The target was the Reverse transcriptase zinc-binding domain-containing protein from Brassicaceae.

Target sequence: MWTANYDRLPTRARLAAWGMAISPLCPFCSNYEESRDHLFLGCEYSKEVWGGVFARCHPPSHTFTNWAELLSWIRGAPPKLILLRKLATQSTVYHLWKQRNNLIHNQTSVPAATVFHAIDKEIRNIISTRRHRKHFDKLMILWLR

Starting minibinder sequence: DDDDDDDDDEEILFLLYLMLTMIMKYSGGNSEVFERALDIVKNTDDPEEAWDKLFELFVEVMQ

The predicted pose of the binder on its target:
Amino acid sequence: MWTANYDRLPTRARLAAWGMAISPLCPFCSNYEESRDHLFLGCEYSKEVWGGVFARCHPPSHTFTNWAELLSWIRGAPPKLILLRKLATQSTVYHLWKQRNNLIHNQTSVPAATVFHAIDKEIRNIISTRRHRKHFDKLMILWLR
Amino acid sequence: DDDDDDDDDEEILFLLYLMLTMIMKYSGGNSEVFERALDIVKNTDDPEEAWDKLFELFVEVMQ
């Protein structure tokens, strides 16, 4: 069951500011305050997940510090690789958020490699299902090389 | 090959559709966020630009 829109769905930091008994720290690492930038980009757990994804999409030359750098990396490729980078990026953000909620609500801790394997399986399933589409026939080769 | 331009846009539009479904599930289907997402898709002619705007919104709502 999903809750209301983001304007009314507080992060743990917002809940802590409201005096609720919820830790404002990142649920993956417990070392930094949970924020969008830390949860998705800065946390060592999330960086490990991204590391697997980057390796499949022609990795960047340096680590990112913000969303603009991630988007620039996505665009710095030929069109078919851009498509793959977009697919993998949106899948990664979704799966990191899903695991964050799994930790908060079900207290289920899994290794970063498990999250990456879920992303990998999802991407391979999407590409395989659409393999007869013009641009998807080459994506499996790119993803698996 | 260039005569298949509609097919090229189809793949990016598929990615937009996937993000819209994720946003709808997250927002409960009745939020200002979902209306903003629909507005981006309807009012941005370039699918590449639409993906950028929708992805920014997508990340914004995940916090």

All structures and binding effects described here were predicted by computation, not measured.

## Tyr26 to Met

Binder Tyr26, in helix 1, rested against target Trp97. For its replacement by Met, the predicted binding verdict was favorable, and this variant became the running best. Met26 touched both Trp97 and Tyr94 of the target, while binder Trp51 gained contact with target Leu71. A flexible side chain may have fitted these aromatic residues better than a rigid ring.

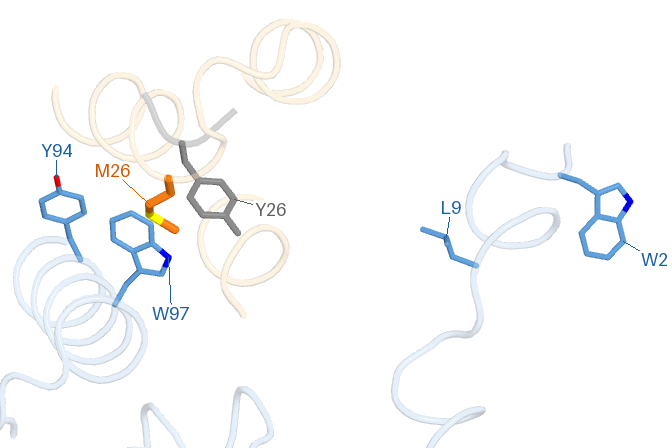
Binder Tyr26 to Met near target Tyr94 and Trp97, with the old side chain gray, the new one orange and target residues blue. These views use one predicted model apiece and draw its polar contacts as dashes; some don't hold up in repeat predictions, and the text doesn't count them.

## Glu60 to Asp

Binder Glu60, in helix 3, only grazed target Arg36. Predicted binding by the Asp variant resembled that of the running best, so Glu stayed. Asp60 formed a salt bridge with Arg36, but water may have offset its benefit by competing for both charges.

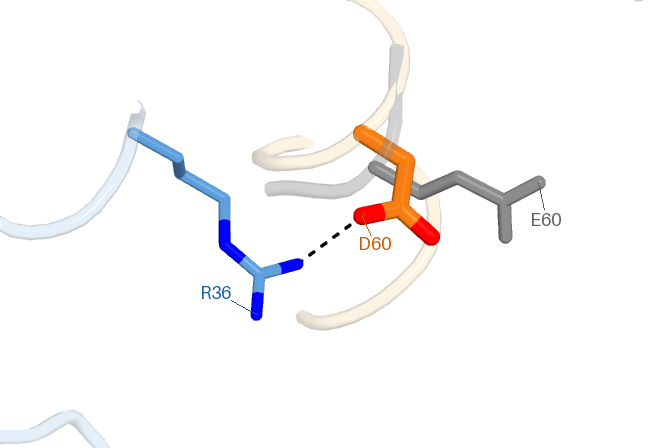
Binder Glu60 to Asp beside target Arg36.

## Asp4 to Glu

Binder Asp4, early in helix 1, touched target His135 and made a backbone hydrogen bond to it. Lengthening it to Glu left modelled binding about the same, and the replacement was dropped. Glu4 had no lasting target contact, and binder Glu10 lost a salt bridge to target Arg130, suggesting that these interactions contributed little.

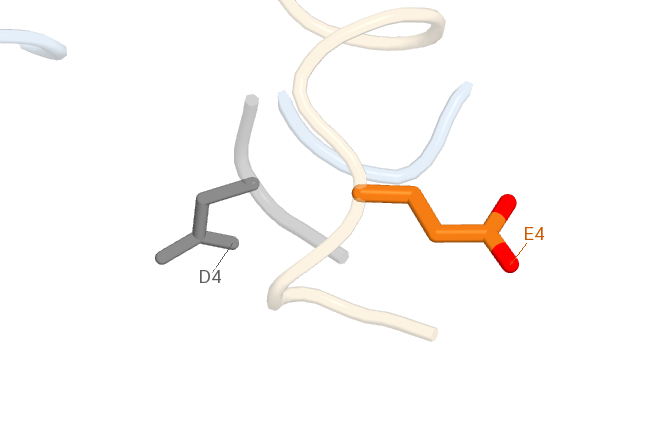
Binder Asp4 to Glu, with the old binder laid onto the new pose and no target residue close enough to draw.

## Phe58 to Met

Binder Phe58, in helix 3, lay against target Gln90, Val93 and Tyr94. With Met here, the computed verdict was favorable, and the replacement joined Met26 in the running best. Met58 kept the same partners, and binder Phe55 gained contact with target Leu70. The slimmer side chain perhaps let the helix settle more snugly.

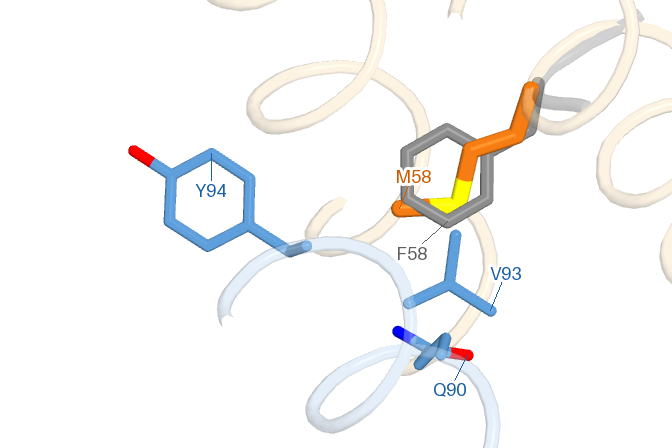
Binder Phe58 to Met with target Gln90, Val93 and Tyr94.

## Asp8 to Gly

In the running best, binder Asp8 of helix 1 had no persistent target contact. The Gly variant was predicted to bind about as well and was not kept. Gly8 just brushed target His135, and binder Phe14 gained contact with target Phe136. The Asp side chain appeared dispensable.

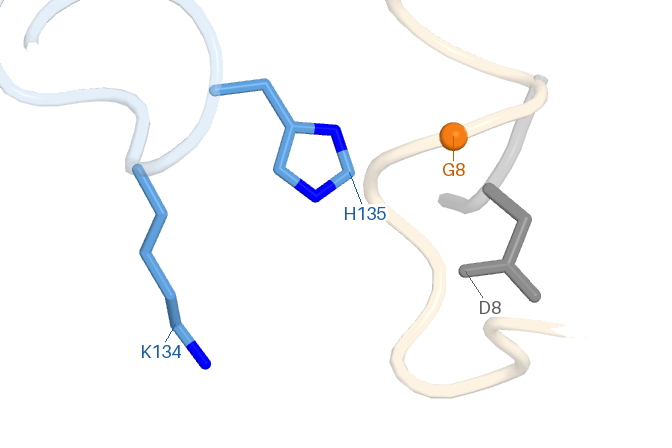
Binder Asp8 to Gly near target Lys134 and His135.

## Asp8 to Tyr

The same unengaged binder Asp8 was next replaced by Tyr. This improved predicted binding, and Tyr8 was carried forward. It lay against target Pro79, Leu83 and His135, hydrogen-bonded to the backbone of Pro79, and made a backbone hydrogen bond to His135. Binder Phe14 again reached target Phe136, but that had also happened with Gly. The gain therefore probably came from the ring covering surface that neither Asp nor Gly could.

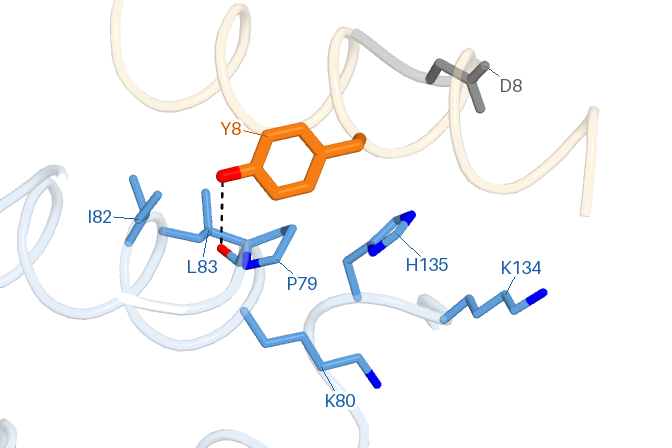
Binder Asp8 to Tyr near target Pro79, Leu83 and His135.

## Trp51 to Asn

Binder Trp51, in helix 3, contacted target Leu71, Ile74 and Lys86 and hydrogen-bonded to target Gln90. For Asn, the predicted verdict was strongly unfavorable, so Trp stayed. Asn51 touched and hydrogen-bonded to Lys86 but lost the other partners. A small amide evidently could not replace an indole, which offers both a broad nonpolar face and a hydrogen bond donor.

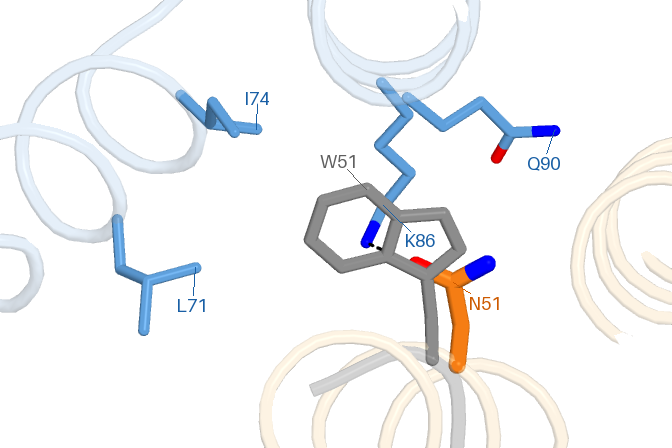
Binder Trp51 to Asn with target Leu71, Ile74, Lys86 and Gln90.

## Asp7 to Glu

Binder Asp7, in helix 1, made only glancing contact with target His135. Modelled binding by the Glu variant matched that of the running best, which was retained. Glu7 skimmed target Lys134 and His135, so the extra reach apparently found no firm partner.

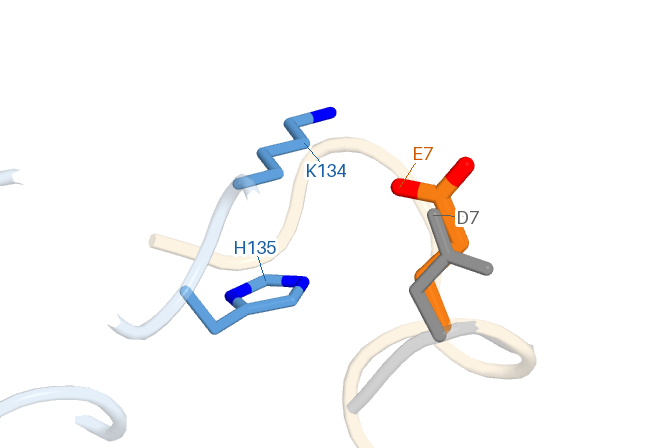
Binder Asp7 to Glu near target Lys134 and His135.

## Val59 to Leu

Binder Val59, in helix 3, touched target Arg36 and Trp67 and made a backbone hydrogen bond to Arg36. Replacing it with Leu had little effect on predicted binding, and Val stayed. Leu59 kept both neighbors and reached target Val93 but lacked the hydrogen bond, possibly an even trade.

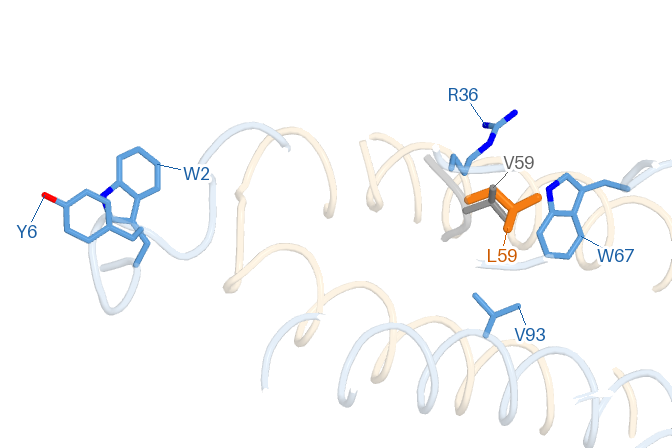
Binder Val59 to Leu near target Arg36, Trp67 and Val93.

## Glu48 to Asp

Binder Glu48, in helix 3, formed a salt bridge with target Lys86. For the shorter Asp, the computed verdict was neutral, and the variant was set aside. The bridge survived, suggesting that either acid could serve. Binder Tyr8 lost its contacts with target Pro79, so those alone may not have explained the benefit of Tyr.

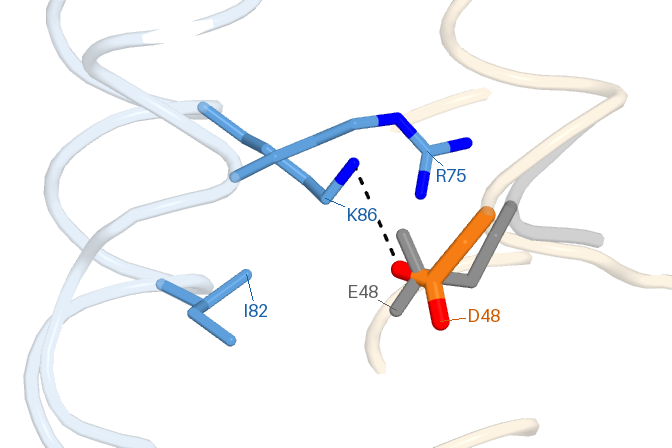
Binder Glu48 to Asp near target Arg75, Ile82 and Lys86.

## Met19 to Leu

Binder Met19, in helix 1, leaned on target Gln90. Predicted binding by the Leu variant was close to that of the running best, so Met stayed. Leu19 also touched Gln90, although binder Phe14 lost contact with target Phe136. A similarly sized nonpolar side chain seemed sufficient.

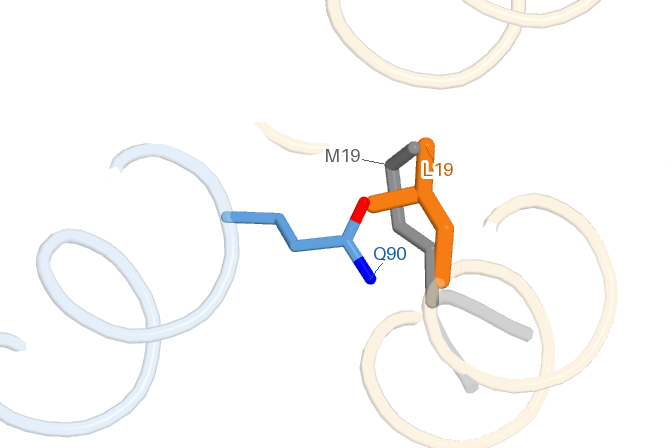
Binder Met19 to Leu beside target Gln90.

## Glu11 to Lys

Binder Glu11, in helix 1, formed salt bridges with target Arg130 and Arg133 and lay against target Leu83, Arg133, His135 and Phe136. Reversing its charge with Lys greatly worsened predicted binding, and the variant was discarded. The binder adopted a different pose, with Lys11 touching target Tyr94 and pairing with target Glu122. Repulsion from the arginines probably disfavored the original arrangement.

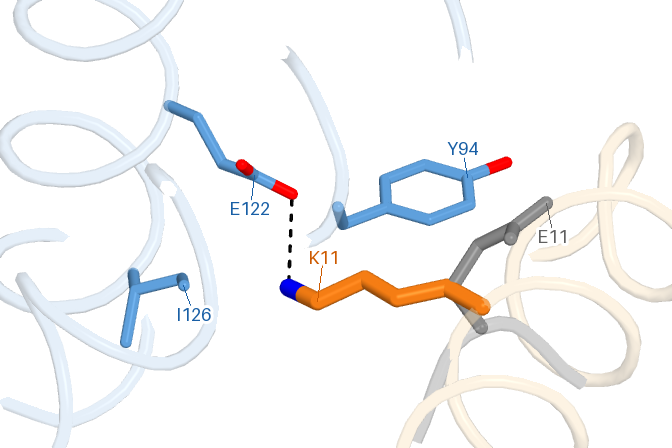
Binder Glu11 to Lys near target Tyr94, Glu122 and Ile126, with the old binder laid onto the new pose.

## Met22 to His

Binder Met22, in helix 1, rested on target Tyr94. With His, the predicted verdict was neutral, and Met was retained. His22 kept that contact and hydrogen-bonded to target Glu122, while binder Leu18 and Met62 gained contacts with target Ile126 and Trp97, respectively. The contacts did not explain why these additions brought no gain.

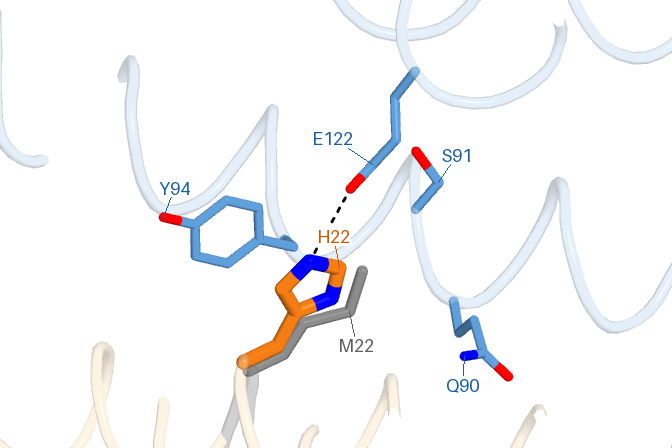
Binder Met22 to His near target Tyr94 and Glu122.

## Met19 to Ile

Binder Met19, still against target Gln90, was next replaced by Ile. Computed binding by this variant resembled that of the running best, and it was not adopted. Ile19 touched Gln90 as Met and Leu had, suggesting that the exact nonpolar shape mattered little.

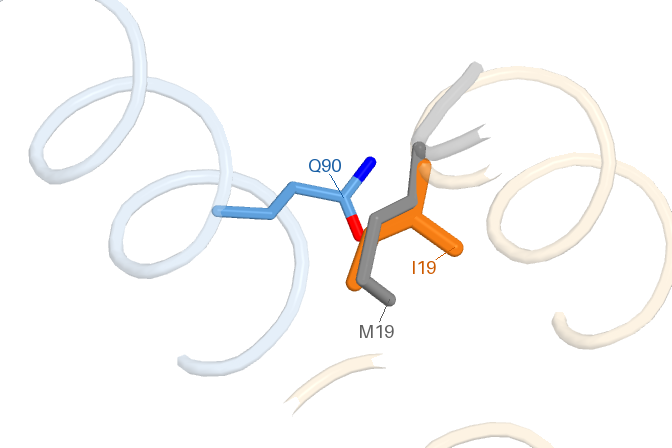
Binder Met19 to Ile beside target Gln90.

## Glu56 to Trp

Binder Glu56, in helix 3, had no regular partner on the target. Introducing Trp left predicted binding essentially unchanged, so Glu stayed. Trp56 did reach target Trp67 and Leu71, but binder Phe55 already contacted both, perhaps leaving little to gain.

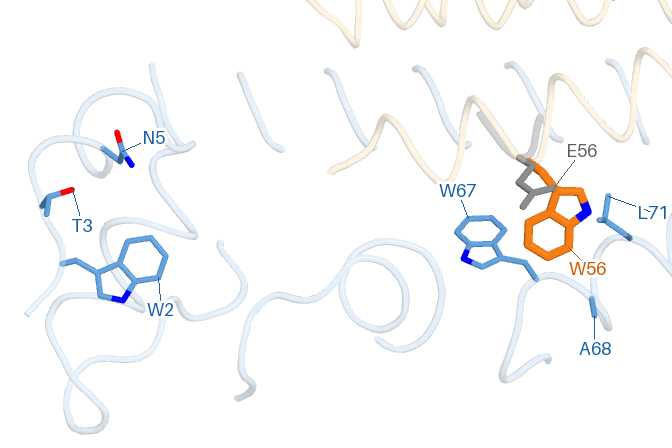
Binder Glu56 to Trp near target Trp67 and Leu71.

## Leu15 to Arg

Binder Leu15, in helix 1, sat against target Leu83, Lys86 and Leu87, with a backbone hydrogen bond to target Gln90. For Arg, the predicted verdict was strongly unfavorable, and Leu was kept. Arg15 still touched both leucines but lost the hydrogen bond and brought positive charge close to Lys86. Binder Tyr8 and Ile12 lost contact with target Pro79 and Lys86, respectively, although binder Met62 reached target Trp97. Repulsion and the cost of placing a charge among leucines were the likely causes.

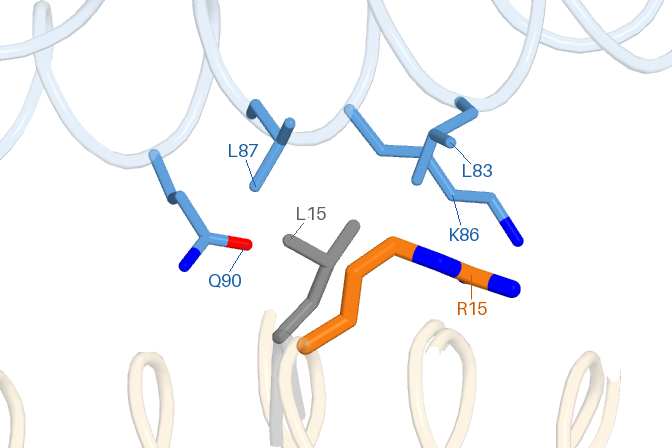
Binder Leu15 to Arg with target Leu83, Lys86, Leu87 and Gln90.

## The final design and the target's preferences

The best design overall combined Tyr26 to Met, Phe58 to Met and Asp8 to Tyr. It was predicted to bind far better than the starting design, with a confidently modelled interface.

Final sequence: DDDDDDDYDEEILFLLYLMLTMIMKMSGGNSEVFERALDIVKNTDDPEEAWDKLFELMVEVMQ

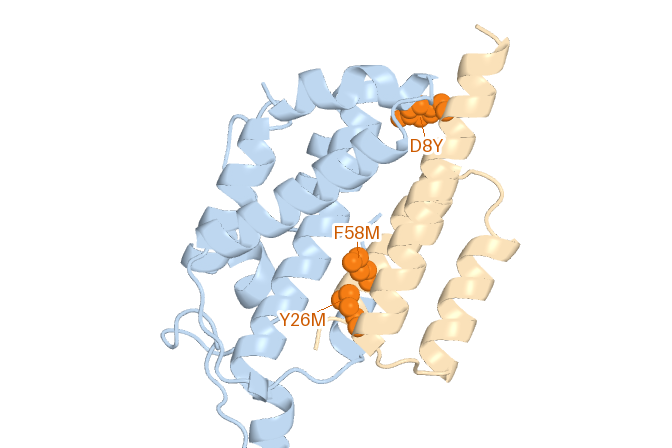
The final complex, with the target pale blue, the binder pale orange and side chains that differ from the start as orange spheres.

The predictions favored keeping an acid at binder position 11 for target Arg130 and Arg133, a nonpolar residue at 15 for target Leu83 and Leu87, and Trp at 51 to span target Leu71, Ile74 and Gln90. They preferred Tyr at binder position 8, against target Leu83 and His135, and flexible Met over the original aromatic rings at 26 and 58, around target Tyr94. Binder Phe14 and Phe55 also supplied nonpolar contacts, though neither was varied.

Binder position 19 accepted Met, Leu or Ile, and 48 accepted either acid, while added contacts at 22, 56 and 60 brought no predicted gain. Above all, the predictions argued against a small polar residue at binder position 51 and against positive charge at 11 or 15, where the target was already positively charged.